Researcher: Which surface of the HicB-like antitoxin domain does this nanobody cover?

The target sequence: MKYLIIIEKAVKNYSTYSPDLPGCVATGKTRETAEKNMKKAIEMHIRGLRRDHQPLPEPRSGAEYVRVG

The starting nanobody: QVQLVESGGGLVQAGGSLRLSCAASGFISSLDLVAWFRRAPGKEREFVAAILLSRGRTFYTDSVKGRFTISRDHAKNTVSLQMNSLRPEDTAVYYCAAVDDDDGILSVYGADYWGQGTRVTVSA

Here is the predicted structure of the unmutated complex.
């Protein structure tokens, strides 16, 4: 199962979130650390939902770059 | 060391409003993400709202969109949750949570720092 994540560069770190998982957010000093932490956040969230017998949110978001000018 | 203290909870009639605040005792500037979670009686803790302090990006669970607003008060170094159009279903203990800016993980099942909670009761 895959969820889209968005990685944003901030002043001194990176933050990441998922449009389909609004309660999962992570940060890191590098892009790689932020992504690793986001995977951990999502896995923790999914594990908790399964333990609580809750449905998993459906991944429905996509992202695309569009060439302009 | 960061300690989070929530305030602003109380009893309010349905349709009313409350404003919750989360204050940090320490360097709030080292925090990048502050969130509100809630736990209703007999239910699991759930995500309510979050704000990324570096860019001001906000997130809301669907049931509170359009009614709740999370914001930062730069002058007071606090994060607030303005709760409007309250419903009995919003009755819960509300918890502030935060993560550091360089290695933080936030989910309903974990965060670096948690407050002790403030109780909100919405009467019919």

Modeller: It covers the target's strands around Y17, V25 and T27, and a helix running from N37 to D52. Numbering is sequential along each chain, with no antibody scheme. All structures and binding changes here come from a model's prediction of each variant's interface, not from measurement.

Researcher: What does Y109F do in the binder's CDR3?

Modeller: Predicted binding is about the same. Phenylalanine keeps the packing against target M44, H45 and G48 but gives up hydrogen bonds to D52 and the G48 and L49 backbone, so the hydroxyl seems dispensable.

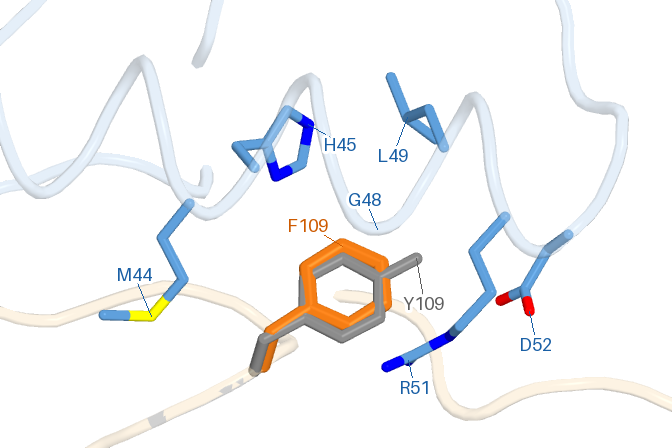
Y109F, with the old side chain gray, the new one orange, and target residues including M44, H45 and D52 blue. In every panel, a dashed line is a polar contact in that particular model; only those that persist from model to model count as bonds in the text.

Researcher: And a larger ring, Y109W?

Modeller: Again there is little predicted change, so the starting design remains the current lead. Tryptophan covers the same patch, reaches target R51 and hydrogen-bonds to the M44 backbone. The site apparently accepts various aromatic rings.

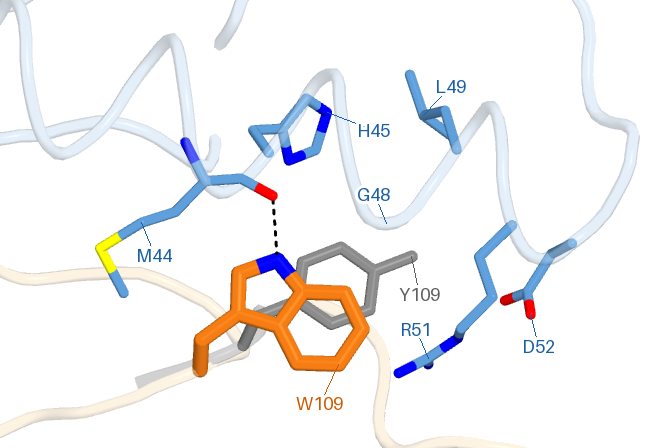
Y109W beside target M44, H45, G48 and R51.

Researcher: What about D32E/S107T, in CDR1 and CDR3?

Modeller: The pair is predicted to strengthen binding and becomes the current lead. The longer E32 trades a hydrogen bond with target N13 for one with S15 and rests against T27. Binder S107 only grazes the target, whereas threonine, with its extra methyl, meets A41. Either substitution could be responsible.

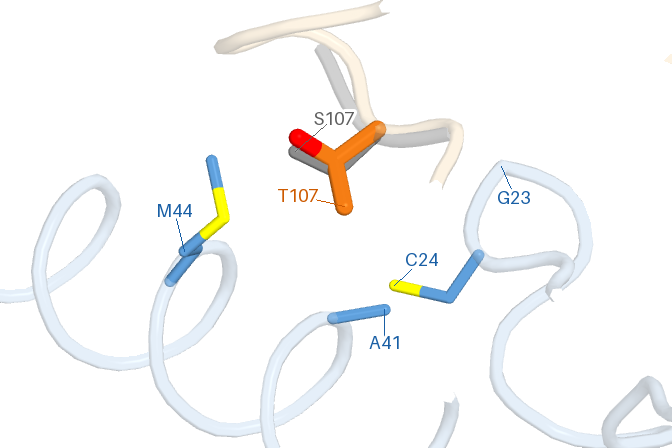
S107T near target G23, C24, A41 and M44.

Researcher: How does that lead respond to D101A/D102G in CDR3?

Modeller: With a predicted loss. Position 101 gives up its salt bridge to target K12, and 102 leaves K29 for backbone hydrogen bonds to N13 and T27. Glycine may also loosen the loop, but this mutant cannot separate the effects.

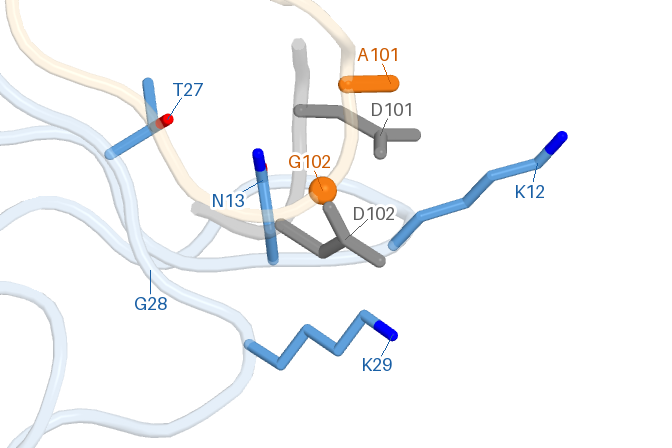
D101A/D102G with target K12, N13, T27 and K29.

Researcher: And G104D/I105H/V108L, further along the loop?

Modeller: It is predicted to weaken binding greatly, and the nanobody cannot be placed reliably. In the current lead, G104 pairs backbones with target T27, I105 lies against N37, K40 and A41, and V108 skims G23 and H45. Crowding or added polarity might disrupt that fit.

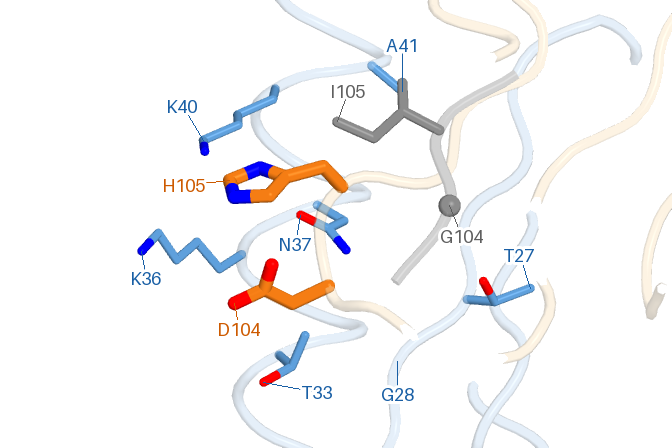
G104D/I105H laid onto the earlier design's pose, near target T27, N37, K40 and A41.

Researcher: What happens with L52K/V99L/D101A, spanning CDR2 and CDR3?

Modeller: A predicted gain makes this the current lead. K52 replaces leucine's contact with target S15 by a salt bridge to E8. L99 reaches across V25 and T27, where valine hardly makes contact. A101 loses the K12 salt bridge, but its backbone now hydrogen-bonds to T27 as well as N13. Binder L33, R57 and F59 lose some packing.

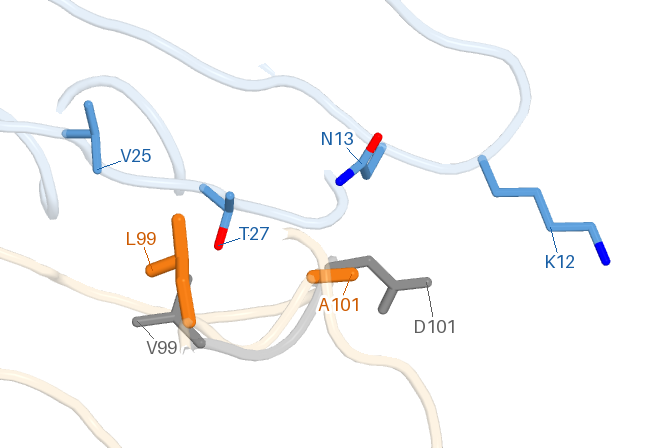
V99L/D101A beside target K12, N13, V25 and T27.

Researcher: What does D102E do?

Modeller: Predicted binding holds steady, and the lead stays. Glutamate keeps the same packing and backbone pairing with target K29, so its extra length seems to add nothing.

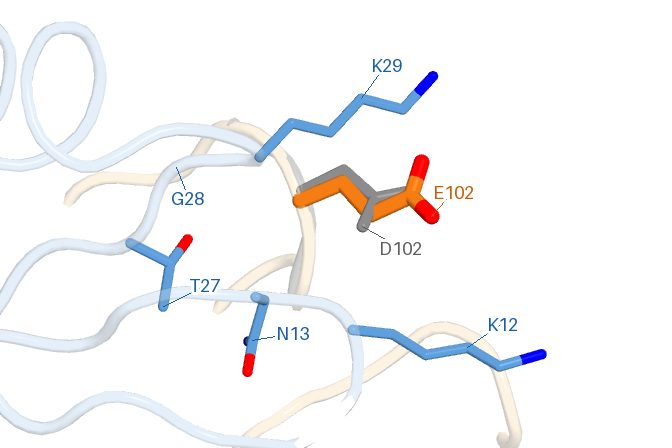
D102E near target T27, G28 and K29.

Researcher: And restoring aspartate with A101D?

Modeller: That brings a large predicted loss. The backbone hydrogen bond to target T27 disappears and the K12 salt bridge does not return. Binder D102 also loses its backbone pairing with K29, and L106 its packing against V25. This isolates alanine's value in this lead, perhaps because a small, neutral residue lets the loop settle closely.

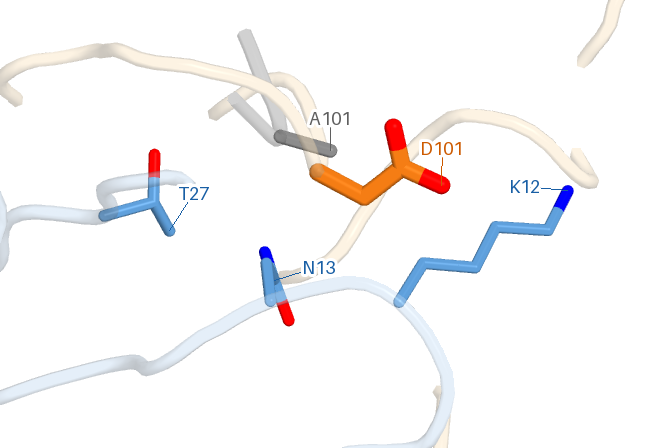
A101D with target K12, N13 and T27.

Researcher: How does A101L/T107L/Y109G fare?

Modeller: Binding is predicted to weaken sharply, with no dependable bound arrangement. Glycine removes the ring covering target H45, G48, L49 and D52. The leucines may crowd the spots where A101 meets target N13 and T27, and T107 meets C24 and A41. No single cause can be assigned.

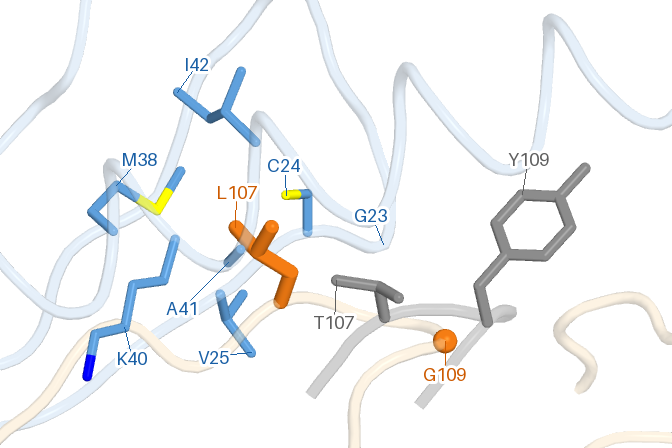
T107L/Y109G laid onto the earlier design's pose, with target G23, C24, V25 and A41.

Researcher: What about E32D/D102R?

Modeller: The prediction is essentially unchanged, so neither is carried forward here. D32 keeps the contacts with target N13 and T27, and R102 those with K29, although binder K52 loses its salt bridge to E8.

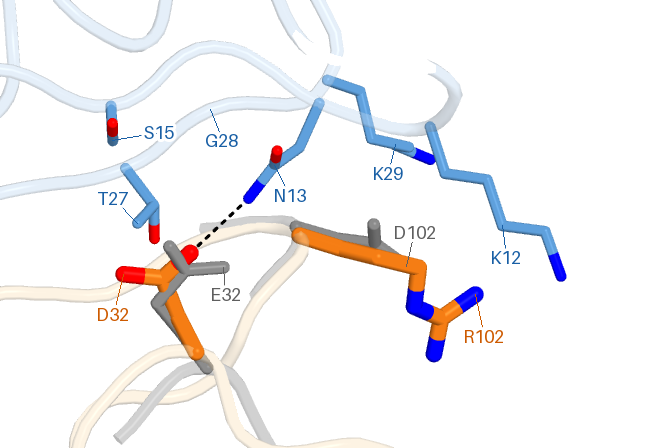
E32D/D102R near target N13, S15, T27 and K29.

Researcher: And a positive charge with Y109R?

Modeller: The predicted loss is large. Arginine forms a salt bridge with target D52 and still touches G48, but no longer lies against H45 or L49. Since phenylalanine and tryptophan are tolerated in the starting design, ring packing seems to matter more than charge pairing.

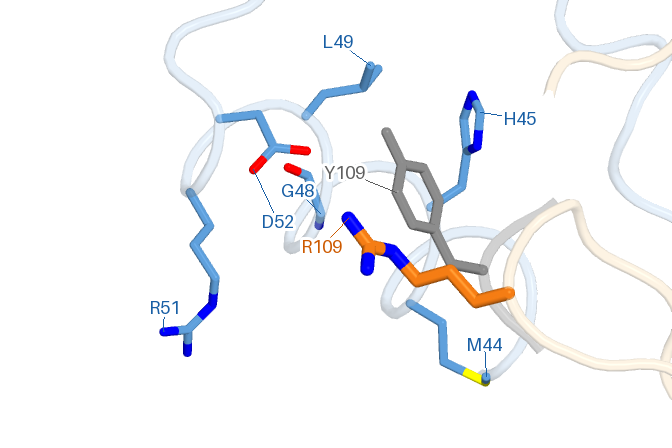
Y109R beside target H45, G48, L49 and D52.

Researcher: What comes of L31F/L99Q/Y109G?

Modeller: This mutant is predicted to weaken binding severely, and its placement is uncertain. L31, in CDR1, has no lasting target contact to lose. Glutamine puts a polar group where L99 covers target V25 and T27, and glycine again removes the ring. Both are plausible causes, though neither is isolated.

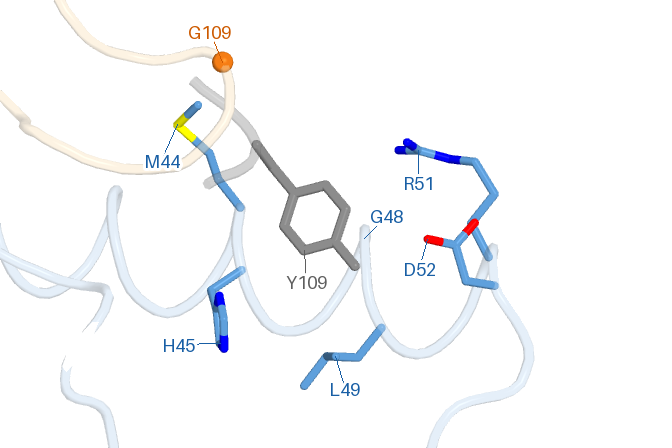
Y109G with target M44, H45, G48 and L49.

Researcher: How about reversing a CDR3 charge with D100R?

Modeller: It is predicted to strengthen binding and joins the current lead. Both residues make the same backbone hydrogen bond to target T27, so the contacts do not explain the gain.

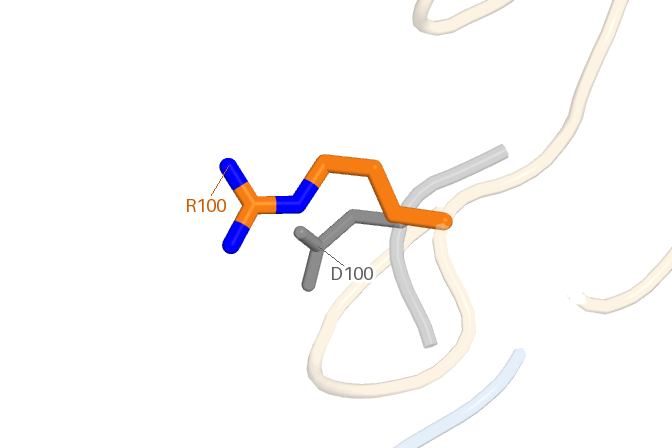
D100R, with no target residue close enough to be drawn.

Researcher: And E32N/T107V?

Modeller: A steep predicted loss follows, without a trustworthy complex. In the lead, E32 contacts target N13, S15 and T27, while T107 sits against C24, A41 and H45. Valine resembles threonine but lacks its hydroxyl, and asparagine is shorter than glutamate and neutral. Either difference could matter.

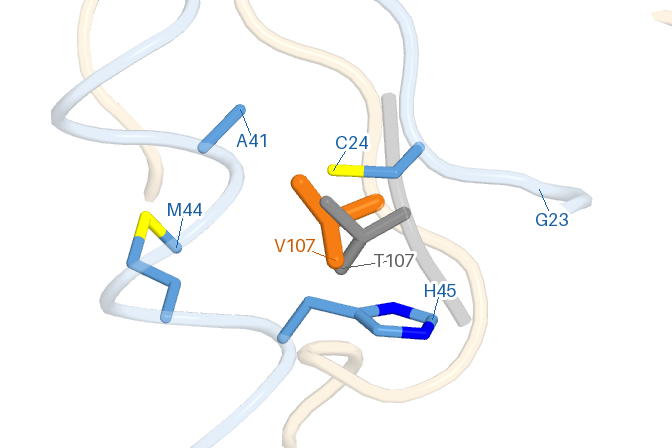
T107V near target C24, A41, M44 and H45.

Researcher: What does I105Y do?

Modeller: It is predicted to weaken binding. Tyrosine keeps target K40 and A41 and adds A26 and M44, but leaves N37, while binder F47, K52 and T107 lose contacts. The bulky ring may shift its neighbours out of place.

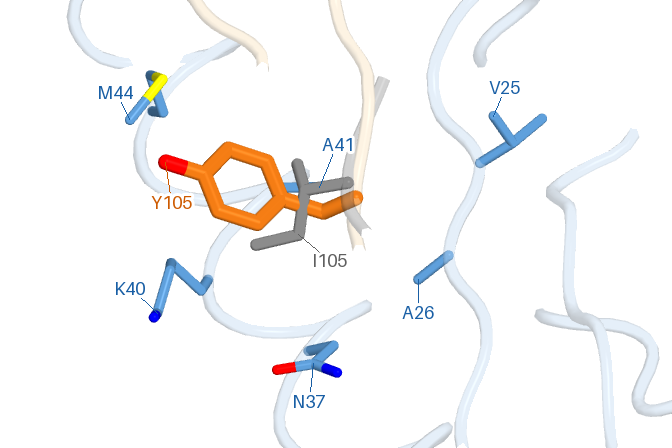
I105Y with target A26, N37, K40, A41 and M44.

Researcher: And D102R by itself?

Modeller: This gives a predicted gain and is kept. Unlike aspartate, which rests on target K29, R102 has no persistent partner. Meanwhile, binder framework residue R45 gains a salt bridge to target D52, and E44 is relieved of its like-charge encounter with D52, though E32 loses contacts. The benefit may come from repositioning the nanobody. It may also depend on context, since E32D/D102R is neutral in an earlier lead.

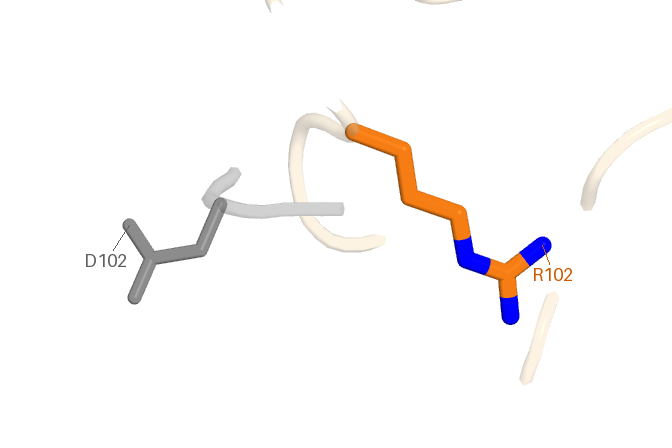
D102R, with the old binder laid onto the new pose and no target residue close enough to be drawn.

Researcher: Which design is best overall?

Modeller: The one carrying D32E/L52K/V99L/D100R/D101A/D102R/S107T. It is predicted to bind far more strongly than the start, with a confidently modelled interface.

Its sequence: QVQLVESGGGLVQAGGSLRLSCAASGFISSLELVAWFRRAPGKEREFVAAIKLSRGRTFYTDSVKGRFTISRDHAKNTVSLQMNSLRPEDTAVYYCAALRARDGILTVYGADYWGQGTRVTVSA

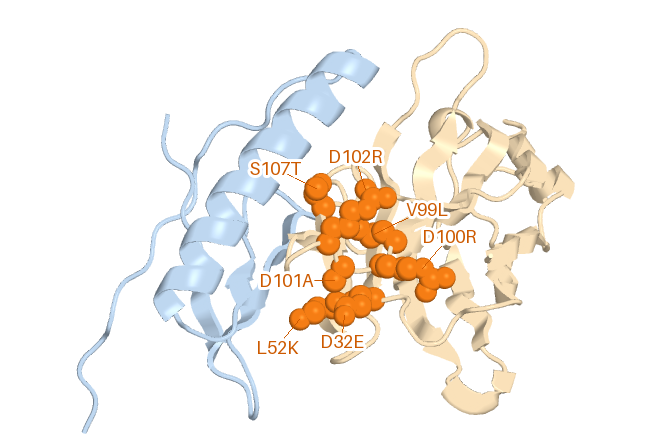
The whole final complex, with the target pale blue, the binder pale orange and side chains that differ from the start as orange spheres.

Researcher: What does this target want from a binder?

Modeller: The predictions favor a CDR3 whose backbone at G104, L106 and V108 pairs with target T27, V25 and G23. Against the helix, they favor isoleucine at 105 and an aromatic ring at 109. Threonine at 107, which hydrogen-bonds to target H45, also fits, though it is never changed alone.

Around that core, binder R55 and R57 pair with target E8, R45 with D52, and D62 with R60, while F47 and F59 cover the patch around P22. Alanine is favored at 101, and arginine over aspartate at 100 and 102, although neither arginine forms a salt bridge to the target.

The predictions argue against aspartate at 101 in this setting, tyrosine at 105, and losing the ring at 109. With less certainty, they also discourage adding bulk where the loop's backbone meets the target.